Mutating an antibody Fv against a DUF3489 domain-containing protein

The target is a DUF3489 domain-containing protein from Alphaproteobacteria.

Target sequence: MAKEPIVSALIKERRNVLARLRDHEAIVCDLKTTLSHMVATLFHLGYYPDGADAQKKPMAAGLFYQGELPRIILTLMRKNPDGLALRTIVEMVCQQKGWETDDTRFNRELRLKISRTLDRQRLKGVVEGVGNEPVGVWRIAPC

Starting antibody Fv: VH: EVQLVESGGGLVKPGGSLRLSCAASGYTSEFYEIHWVRQAPGKGLEWIGYIKYDTEKTHYNEKFKTRFTISVDKAKNSAYLQMNSLRAEDTAVYYCTRDGDNFWTIAYWGQGTLVTVSS VL: DIQMTQSPSSLSASVGDRVTITCRASEDVDGFLAWYQQKPGKVPKLLIYDATKLLTGVPSRFSGTGSGTDYTLTISSLQPEDVATYFCQQEVSYPYTFGQGTKLEIK

Folding the sequences together gives this model.
């Protein structure tokens, strides 16, 4: 039984569309990485991404794409099972991203974002904090 | 546990030079900043600048940038403050300091070393 | 440069008193504010960072509050060992700057 010509055409076109989707997803990933570096550079130069109202933030828009920061942190912590101080996590993230760590406002904003990410991972039972305010070290939770 | 010990202070004539040393011990991370801070007798505190120990990048108070240089010697686990073209108003106790393990605020202070600039 | 102005310059109080020291910045320091204690003949010691966060080992009678340009250090019940000069410091922008100090004495 010959296939319907329209079904064969749709199967072929679906494959073409999926290939283009994968290509565009790669481009989006590259653009997000580029945007992350540009935003960090602007913070380092003292320019804040705020238009008309001179607001202090929005914090960190474009510094990380969805899921990127948790993955970086967990990768670092798995390589360091004895735990890492928050300061060290911040510095290692900057090293991996190629960012400067000598701008006090950038460091604070990044520290806050990393701390919030760690808190969420603690609530999920993925990581634990040793000590109370300030948490001395963070590590992968047992079990 | 973190300990900072300054040395090299003393009497120097105006226009002279002096190098202060800071021996560091007890650190648990490669990521810290050594700051130099001074205190004139009976006066407040004045920030001179810092060096990032791992990258050796520096940042200076512009007031001192042309006369003072901060450096490190990783082999000796030491930091230095080179002071040139000294003036009477540079008379102060000079502190070697370090930021905290979980924050970027100066948290550890050496005992200080006195520099006196006088004819 | 951000100028840090403390009030009062000196203060005399009795043991058990509530003591407040204020620090005003010439520009918004966004909570990048530290408090130091320097006892007579001693080196400065960090008490509070990020305006409100008490360093481990500092007695709980010390607290920090404030935002923007106005910050306060409070000692809820003054003790004899609290005789010192207190400094605020901003670290929001270079150069880092300190207040002129507040000398605290016991009556």
């Amino acid at each position: 039984m010959a296939k319907e010509p329209i079904v064969s055409a749709l199967i072929k076109e679906r494959r073409n569309v999926l290939a283009r989707l994968r290509d565009h997803e790669a481009i989006v990933c590259d653009l997000k990485t580029t945007l992350s570096h540009m935003v960090a550079t602007l913070f380092h130069l003292g320019y804040y991404p705020d238009g008309a109202d001179a607001q202090k933030k929005p914090m960190a828009a474009g510094l990380f794409y969805q899921g990127e920061l948790p993955r970086i942190i967990l990768t670092l912590m798995r390589k360091n099972p004895d735990g890492l101080a928050l300061r060290t996590i911040v510095e290692m993230v900057c090293q991996q991203k190629g960012w400067e760590t000598d701008d006090t406002r950038f460091n604070r904003e990044l520290r806050l974002k990393i701390s919030r990410t760690l808190d969420r991972q603690r609530l999920k039972g993925v990581v634990e904090g040793v000590g109370n305010e300030p948490v001395g070290v963070w590590r992968i939770a047992p079990c | 546990e973190v300990q900072l010990v300054e040395s090299g202070g003393g009497l120097v004539k105006p226009g002279g030079s002096l190098r202060l040393s800071c021996a560091a011990s007890g650190y648990t991370s490669e990521f810290y900043e050594i700051h130099w801070v001074r205190q004139a007798p009976g006066k407040g505190l004045e920030w001179i600048g810092y060096i990032k120990y791992d990258t050796e990048k520096t940042h200076y108070n512009e007031k001192f940038k042309t006369r003072f240089t901060i450096s490190v010697d990783k082999a000796k686990n030491s930091a230095y403050l080179q002071m040139n073209s000294l003036r009477a108003e540079d008379t102060a106790v000079y502190y070697c300091t370090r930021d905290g393990d979980n924050f970027w605020t100066i948290a550890y202070w050496g005992q200080g070393t006195l520099v006196t600039v006088s004819s | 440069d951000i100028q840090m102005t403390q009030s009062p310059s000196s203060l005399s109080a009795s043991v058990g008193d509530r003591v407040t020291i204020t620090c005003r910045a010439s520009e918004d320091v966004d909570g990048f504010l530290a408090w130091y204690q320097q006892k007579p003949g001693k080196v400065p010691k960090l008490l509070i960072y990020d305006a409100t966060k008490l360093l481990t080992g500092v007695p709980s009678r010390f607290s920090g509050t404030g935002s923007g340009t106005d910050y306060t250090l409070t000692i809820s019940s003054l003790q004899p060992e609290d005789v010192a000069t207190y400094f605020c410091q901003q670290e929001v922008s270079y150069p880092y700057t300190f207040g002129q100090g507040t000398k605290l004495e016991i009556k």

The site spans helical residues from Leu86 to Leu112, including Arg87, Arg105, Arg108 and Arg111, and loop residues such as Asp102 and Pro134. Numbering is sequential along each chain. Antibody residues are marked heavy or light, and all others are the target's. Structures and binding effects here are model predictions, so experiments could show otherwise. Each variant is compared with the reference, the best design up to that point.

1. Q: Is light D30E worth pursuing for binding? A: Not for binding, which is predicted to be unchanged. In CDR-L1, light Asp30 forms salt bridges with Lys56 and Arg108. Glutamate pairs with Arg105 instead and keeps the backbone hydrogen bond to Arg108, so either acid seems to suit this basic patch. The reference stays.

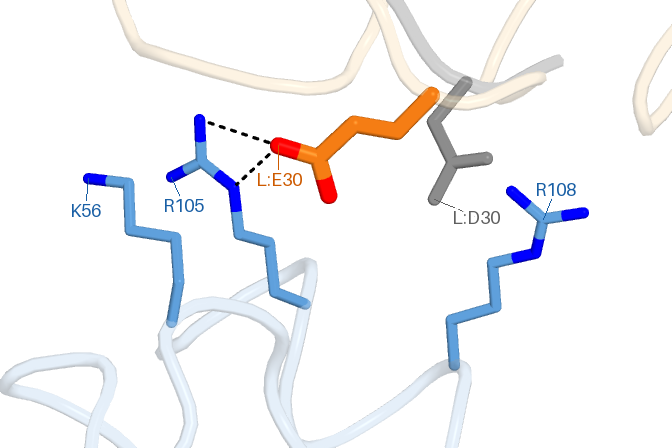
Light D30E with the old side chain gray, the new one orange, and target Lys56, Arg105 and Arg108 blue. Only one of the repeated predictions is pictured each time, with dashes for its possible hydrogen bonds; the text follows the consensus of the predictions, so the two can differ.

2. Q: Will heavy K52N with heavy D54N let the binder engage the target more strongly? A: No, less strongly in the prediction. In CDR-H2, heavy Lys52 bridges to Glu91 despite lying near Arg87, while heavy Asp54 has no lasting contact. The variant cannot be placed reliably and is dropped. Losing the lysine is a plausible cause, but the mutations come together.

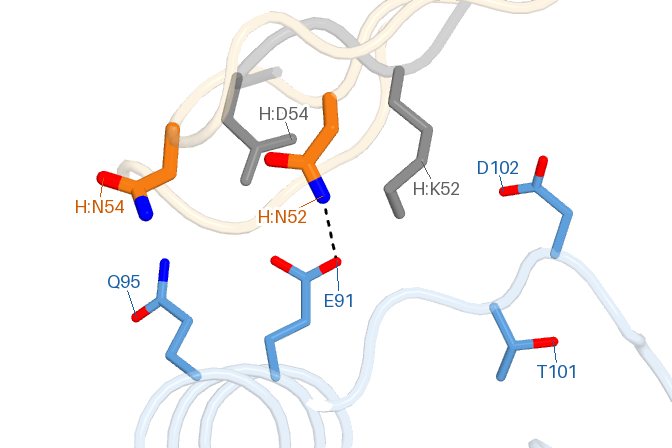
Heavy K52N and D54N with target Glu91, Gln95, Thr101 and Asp102.

3. Q: Is binding lower or higher after heavy K52T? A: Much lower, by prediction, so it is set aside. Again the binding geometry is uncertain, and this time heavy Lys52 alone changes. Short, neutral threonine probably cannot replace a long cation that reaches Glu91.

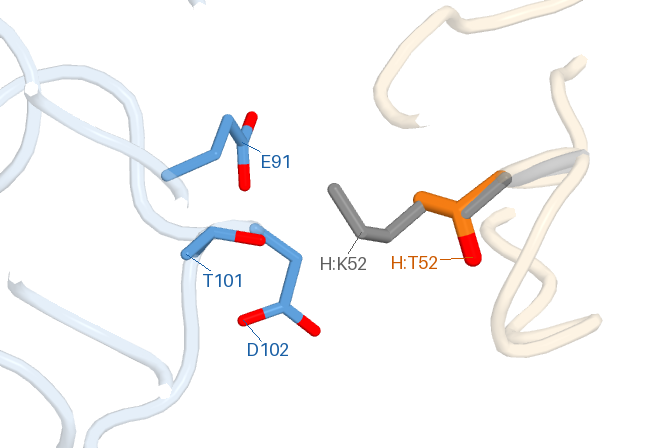
Heavy K52T laid onto the earlier design's pose, with target Glu91, Thr101 and Asp102.

4. Q: Suppose light Y49L were introduced. What would happen to binding? A: Probably little change at all. Light Tyr49, a framework residue, only grazes Pro134, and leucine makes no consistent contact. Light Asp30 gains a salt bridge with Arg105. The ring seems dispensable at this stage, but the reference keeps it.

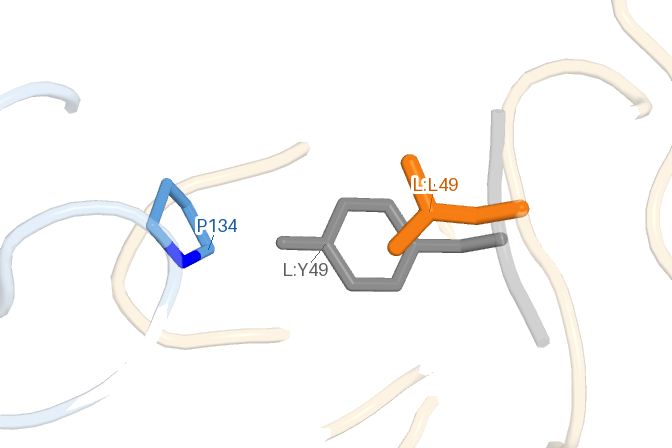
Light Y49L with target Pro134.

5. Q: Which binds more strongly, light K53R or the reference? A: Neither; the predictions look equivalent. In CDR-L2, light Lys53 sits near the like-charged Arg111, whereas arginine brushes Glu133. It keeps the positive charge without gaining a salt bridge, which may explain the tie. Lysine stays.

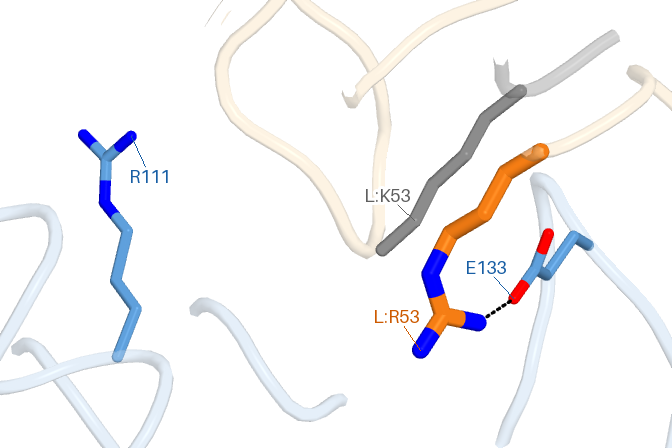
Light K53R with target Arg111 and Glu133.

6. Q: How does heavy F31Q affect the bound state? A: The modelled bound state is greatly destabilised. In CDR-H1, heavy Phe31 rests against Thr88, Glu91 and Gln95 along one helix. With glutamine, no dependable pose emerges. The broad ring probably provides packing that a flexible amide cannot, and it is retained.

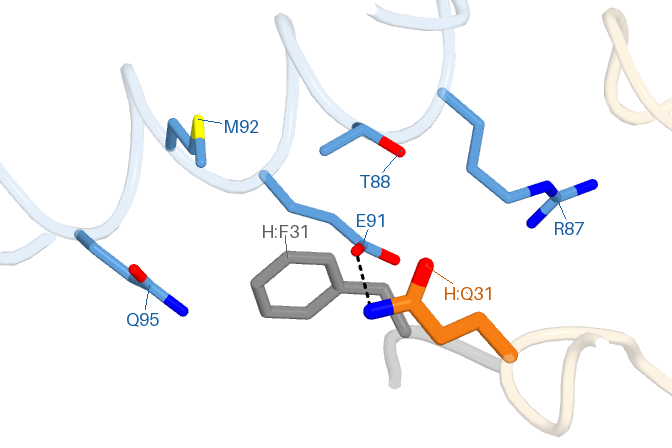
Heavy F31Q with target Arg87, Thr88, Glu91, Met92 and Gln95.

7. Q: Is heavy W104G with light Y96W worth pursuing? A: Not for binding, which is computed to be about the same. Heavy Trp104 in CDR-H3 lies against Arg87, Val90, Asn107 and Arg111, while glycine just skims Arg111. In CDR-L3, light Tyr96 packs against Thr104, which tryptophan hardly reaches. New contacts may compensate: heavy Asp99 packs against Arg87, and heavy Asp101 meets Ala85 and forms a backbone hydrogen bond with Pro134. Neither mutation is kept.

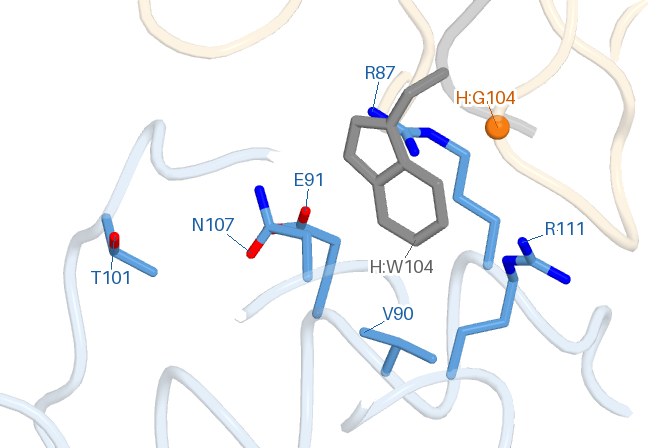
Heavy W104G with target Arg87, Val90, Glu91, Thr101, Asn107 and Arg111.

8. Q: Will light Y96F let the binder engage the target more strongly? A: Yes, more strongly in the model, and it becomes the reference. Both rings pack against Thr104, so the contacts do not explain the gain. Perhaps removing the hydroxyl avoids the cost of burying a polar group.

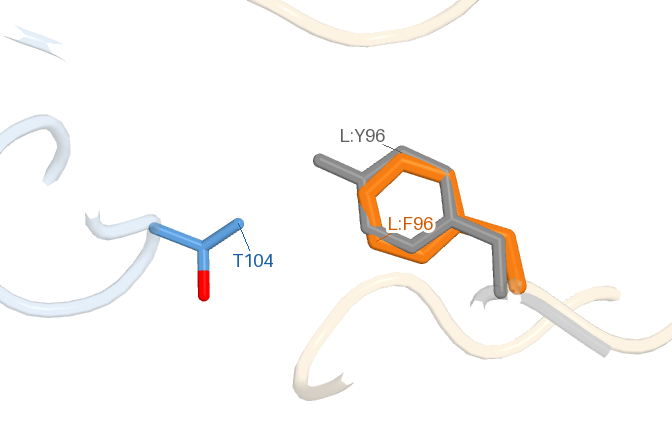
Light Y96F with target Thr104.

9. Q: Is binding lower or higher after light F32R? A: Predicted binding is lower. In CDR-L1, light Phe32 lies across Thr104, Arg105 and Arg108. Arginine keeps only the Arg108 contact and brings positive charge near Arg111, while heavy Trp104 loses Asn107. Repulsion and reduced packing probably outweigh new CDR-H3 contacts with Pro134 and Gly136. The variant is discarded.

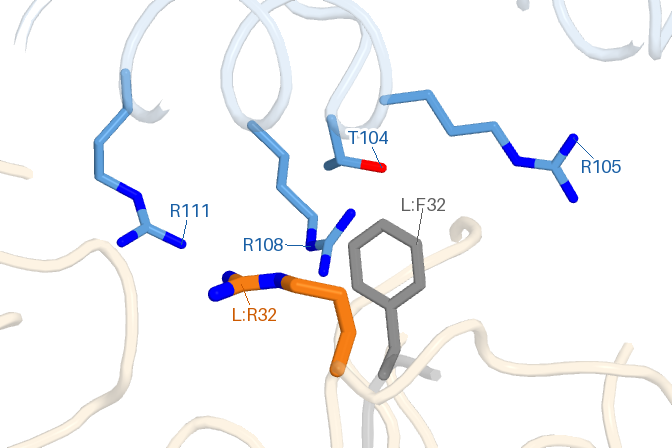
Light F32R with target Thr104, Arg105, Arg108 and Arg111.

10. Q: Suppose heavy A107Y and light F32L were introduced. What would happen to binding? A: It would likely improve, and both are carried forward. In CDR-H3, heavy Ala107 has no regular partner, but tyrosine reaches Pro134, as do heavy Asn102 and Phe103 in this variant. Light Leu32 preserves the packing against Thr104, Arg105 and Arg108, although light Val92 and Phe96 lose contacts with Thr104. Aromatic rings pack well on proline, which may help, but neither mutation is tested alone.

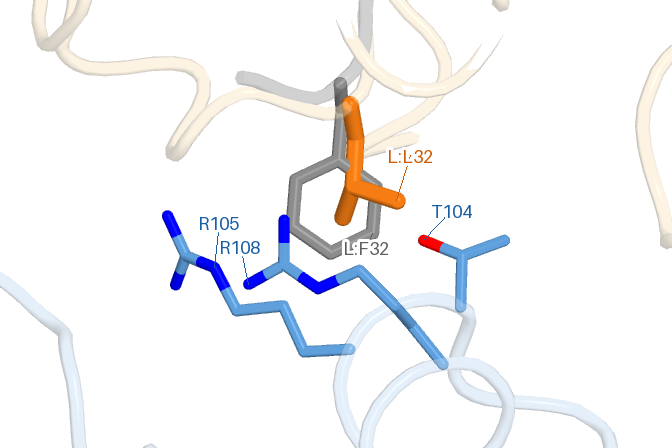
Light F32L with target Thr104, Arg105 and Arg108.

11. Q: Which binds more strongly, heavy Y32S with light D30L, or the reference? A: The reference, by a wide predicted margin, so it stays. Heavy Tyr32 in CDR-H1 grazes Arg87, and serine loses that contact. Light Asp30, by now bridging to Arg105 and Arg108, gives way to a leucine against Glu109. The binder shifts, gaining contacts with Leu112 and Asp119 while heavy Phe31 leaves Thr88 and Met92. The lost acid is a likely cause, though its effect is not isolated.

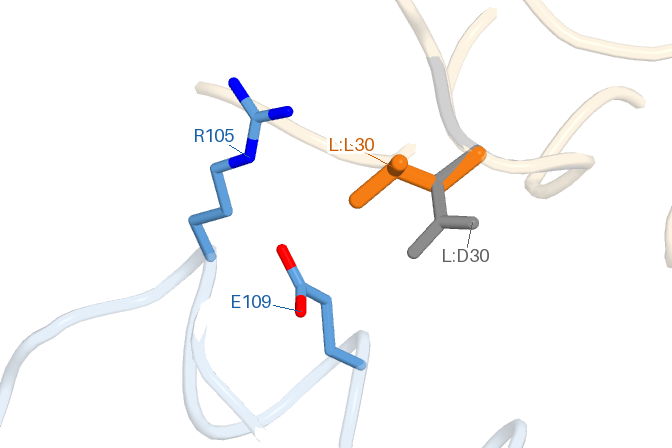
Light D30L, with the old binder laid onto the new pose, beside target Arg105 and Glu109.

12. Q: How does heavy N102V affect the bound state? A: It is destabilised in the prediction. In CDR-H3, heavy Asn102 hydrogen-bonds to the backbone of Leu86 and Pro134. Valine packs against both, but its side chain cannot form those bonds, which probably explains the loss. Asparagine stays.

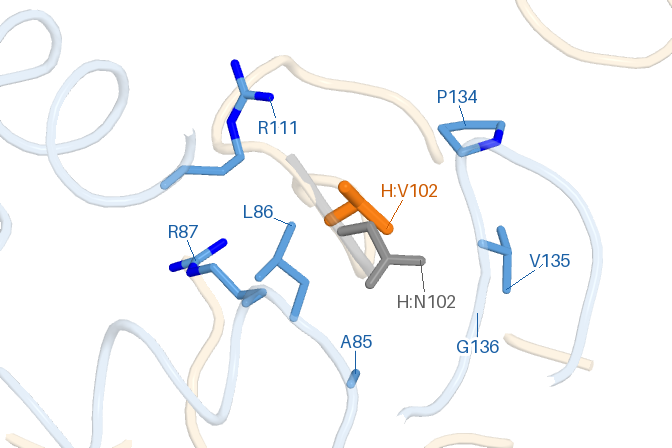
Heavy N102V with target Ala85, Leu86, Arg87, Arg111, Pro134, Val135 and Gly136.

13. Q: Is heavy G100H worth pursuing? A: Not for binding, where no real change is expected. Heavy Gly100 in CDR-H3 brushes Arg87, and histidine adds only a glancing contact with Pro134. Heavy Asn102 trades its backbone partners Leu86 and Pro134 for Val135, and heavy His59 replaces heavy Lys57 at Asp102. These exchanges seem to cancel, and glycine remains.

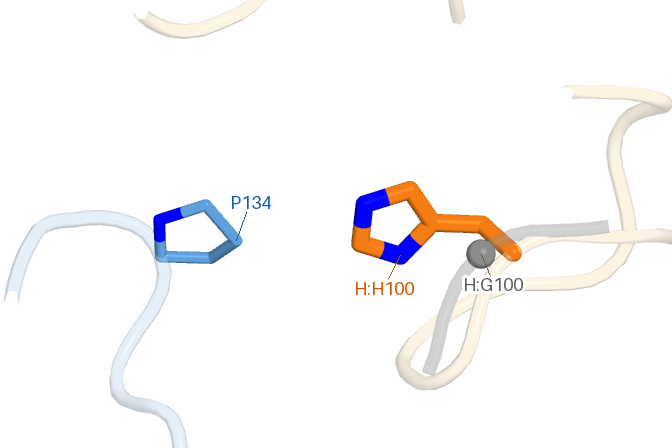
Heavy G100H with target Pro134.

14. Q: Will heavy D99S let the binder engage the target more strongly? A: Yes, according to the model, and it joins the reference. In CDR-H3, heavy Asp99 forms a salt bridge with Arg87, whereas serine offers a hydrogen bond. A few contacts elsewhere disappear, so the gain has no obvious source. Heavy Glu33 already pairs with Arg87, and a second acid may cost more to strip of water than it returns.

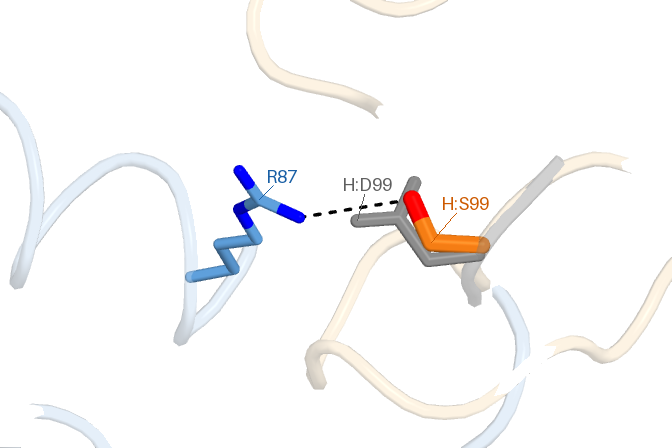
Heavy D99S with target Arg87.

15. Q: Is binding lower or higher after light L55F? A: Lower, as computed, so leucine stays. Both residues pack against Pro134 from CDR-L2. With phenylalanine, light Tyr49 loses its packing against Glu133, and light Thr56 exchanges packing against Asn132 for a hydrogen bond to the Glu133 backbone. The larger ring may disturb the fit around this loop.

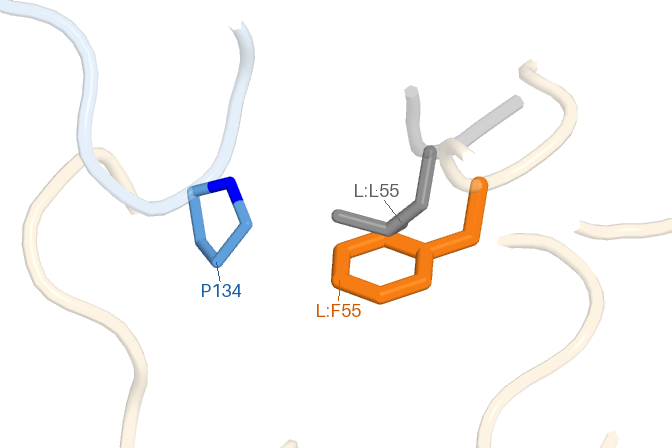
Light L55F with target Pro134.

16. Q: Suppose light K53S were introduced. What would happen to binding? A: Probably very little. Serine removes the positive charge near Arg111 but finds no partner, and light Tyr49 stops packing against Glu133. As arginine is also tolerated here, the position seems to matter little. The reference is unchanged.

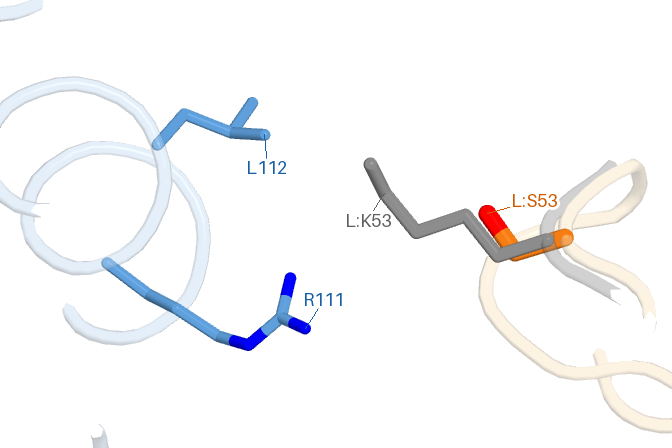
Light K53S with target Arg111 and Leu112.

17. Q: Which binds more strongly, heavy E33D with light K53S, or the reference? A: Neither; they look equivalent in the model. In CDR-H1, heavy Asp33 keeps the salt bridge that glutamate makes with Arg87, and light Ser53 again has no partner. Heavy Lys52 and Lys57 regain salt bridges with Glu91 and Glu100, without net benefit. Since light K53S alone is neutral, the shorter acid appears adequate too. Neither mutation is kept.

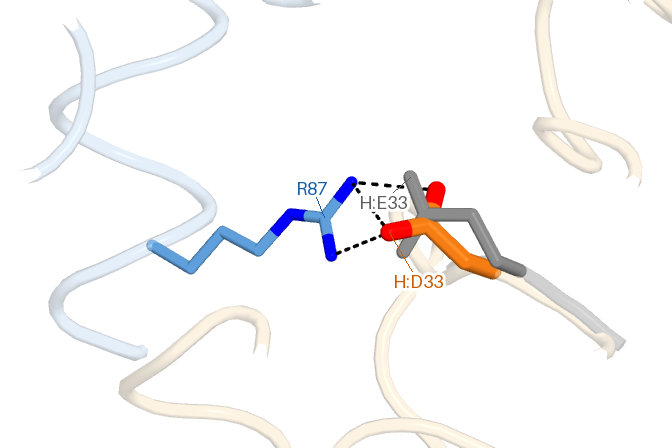
Heavy E33D with target Arg87.

The best design is variant 14, carrying heavy D99S and A107Y with light F32L and Y96F. It is predicted to bind far better than the starting design, and its interface is modelled with confidence.

Final sequence: VH: EVQLVESGGGLVKPGGSLRLSCAASGYTSEFYEIHWVRQAPGKGLEWIGYIKYDTEKTHYNEKFKTRFTISVDKAKNSAYLQMNSLRAEDTAVYYCTRSGDNFWTIYYWGQGTLVTVSS VL: DIQMTQSPSSLSASVGDRVTITCRASEDVDGLLAWYQQKPGKVPKLLIYDATKLLTGVPSRFSGTGSGTDYTLTISSLQPEDVATYFCQQEVSYPFTFGQGTKLEIK

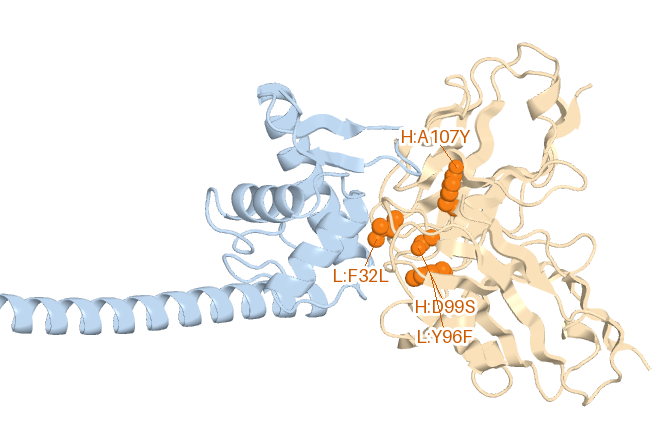
The final complex, with the target pale blue, the binder pale orange and side chains that differ from the start as orange spheres.

Along the target's helices, the predictions favor a ring at heavy 31 against Thr88, Glu91 and Gln95, and lysine at heavy 52, which ends up hydrogen-bonded to Thr101. Arg87 is well served by an acid at heavy 33 and serine at heavy 99. The Arg105 and Arg108 patch suits an acid at light 30 and a nonpolar residue at light 32, with phenylalanine preferred to tyrosine at light 96. Heavy Trp104 packs broadly, though one double variant manages without it.

At the Pro134 loop, the predictions favor asparagine at heavy 102 for backbone hydrogen bonds and leucine at light 55. Tyrosine at heavy 107 also fits, although its separate contribution is unknown. They disfavor positive charge at light 32, a bulkier ring at light 55, and giving up the ring at heavy 31, the lysine at heavy 52 or the amide at heavy 102.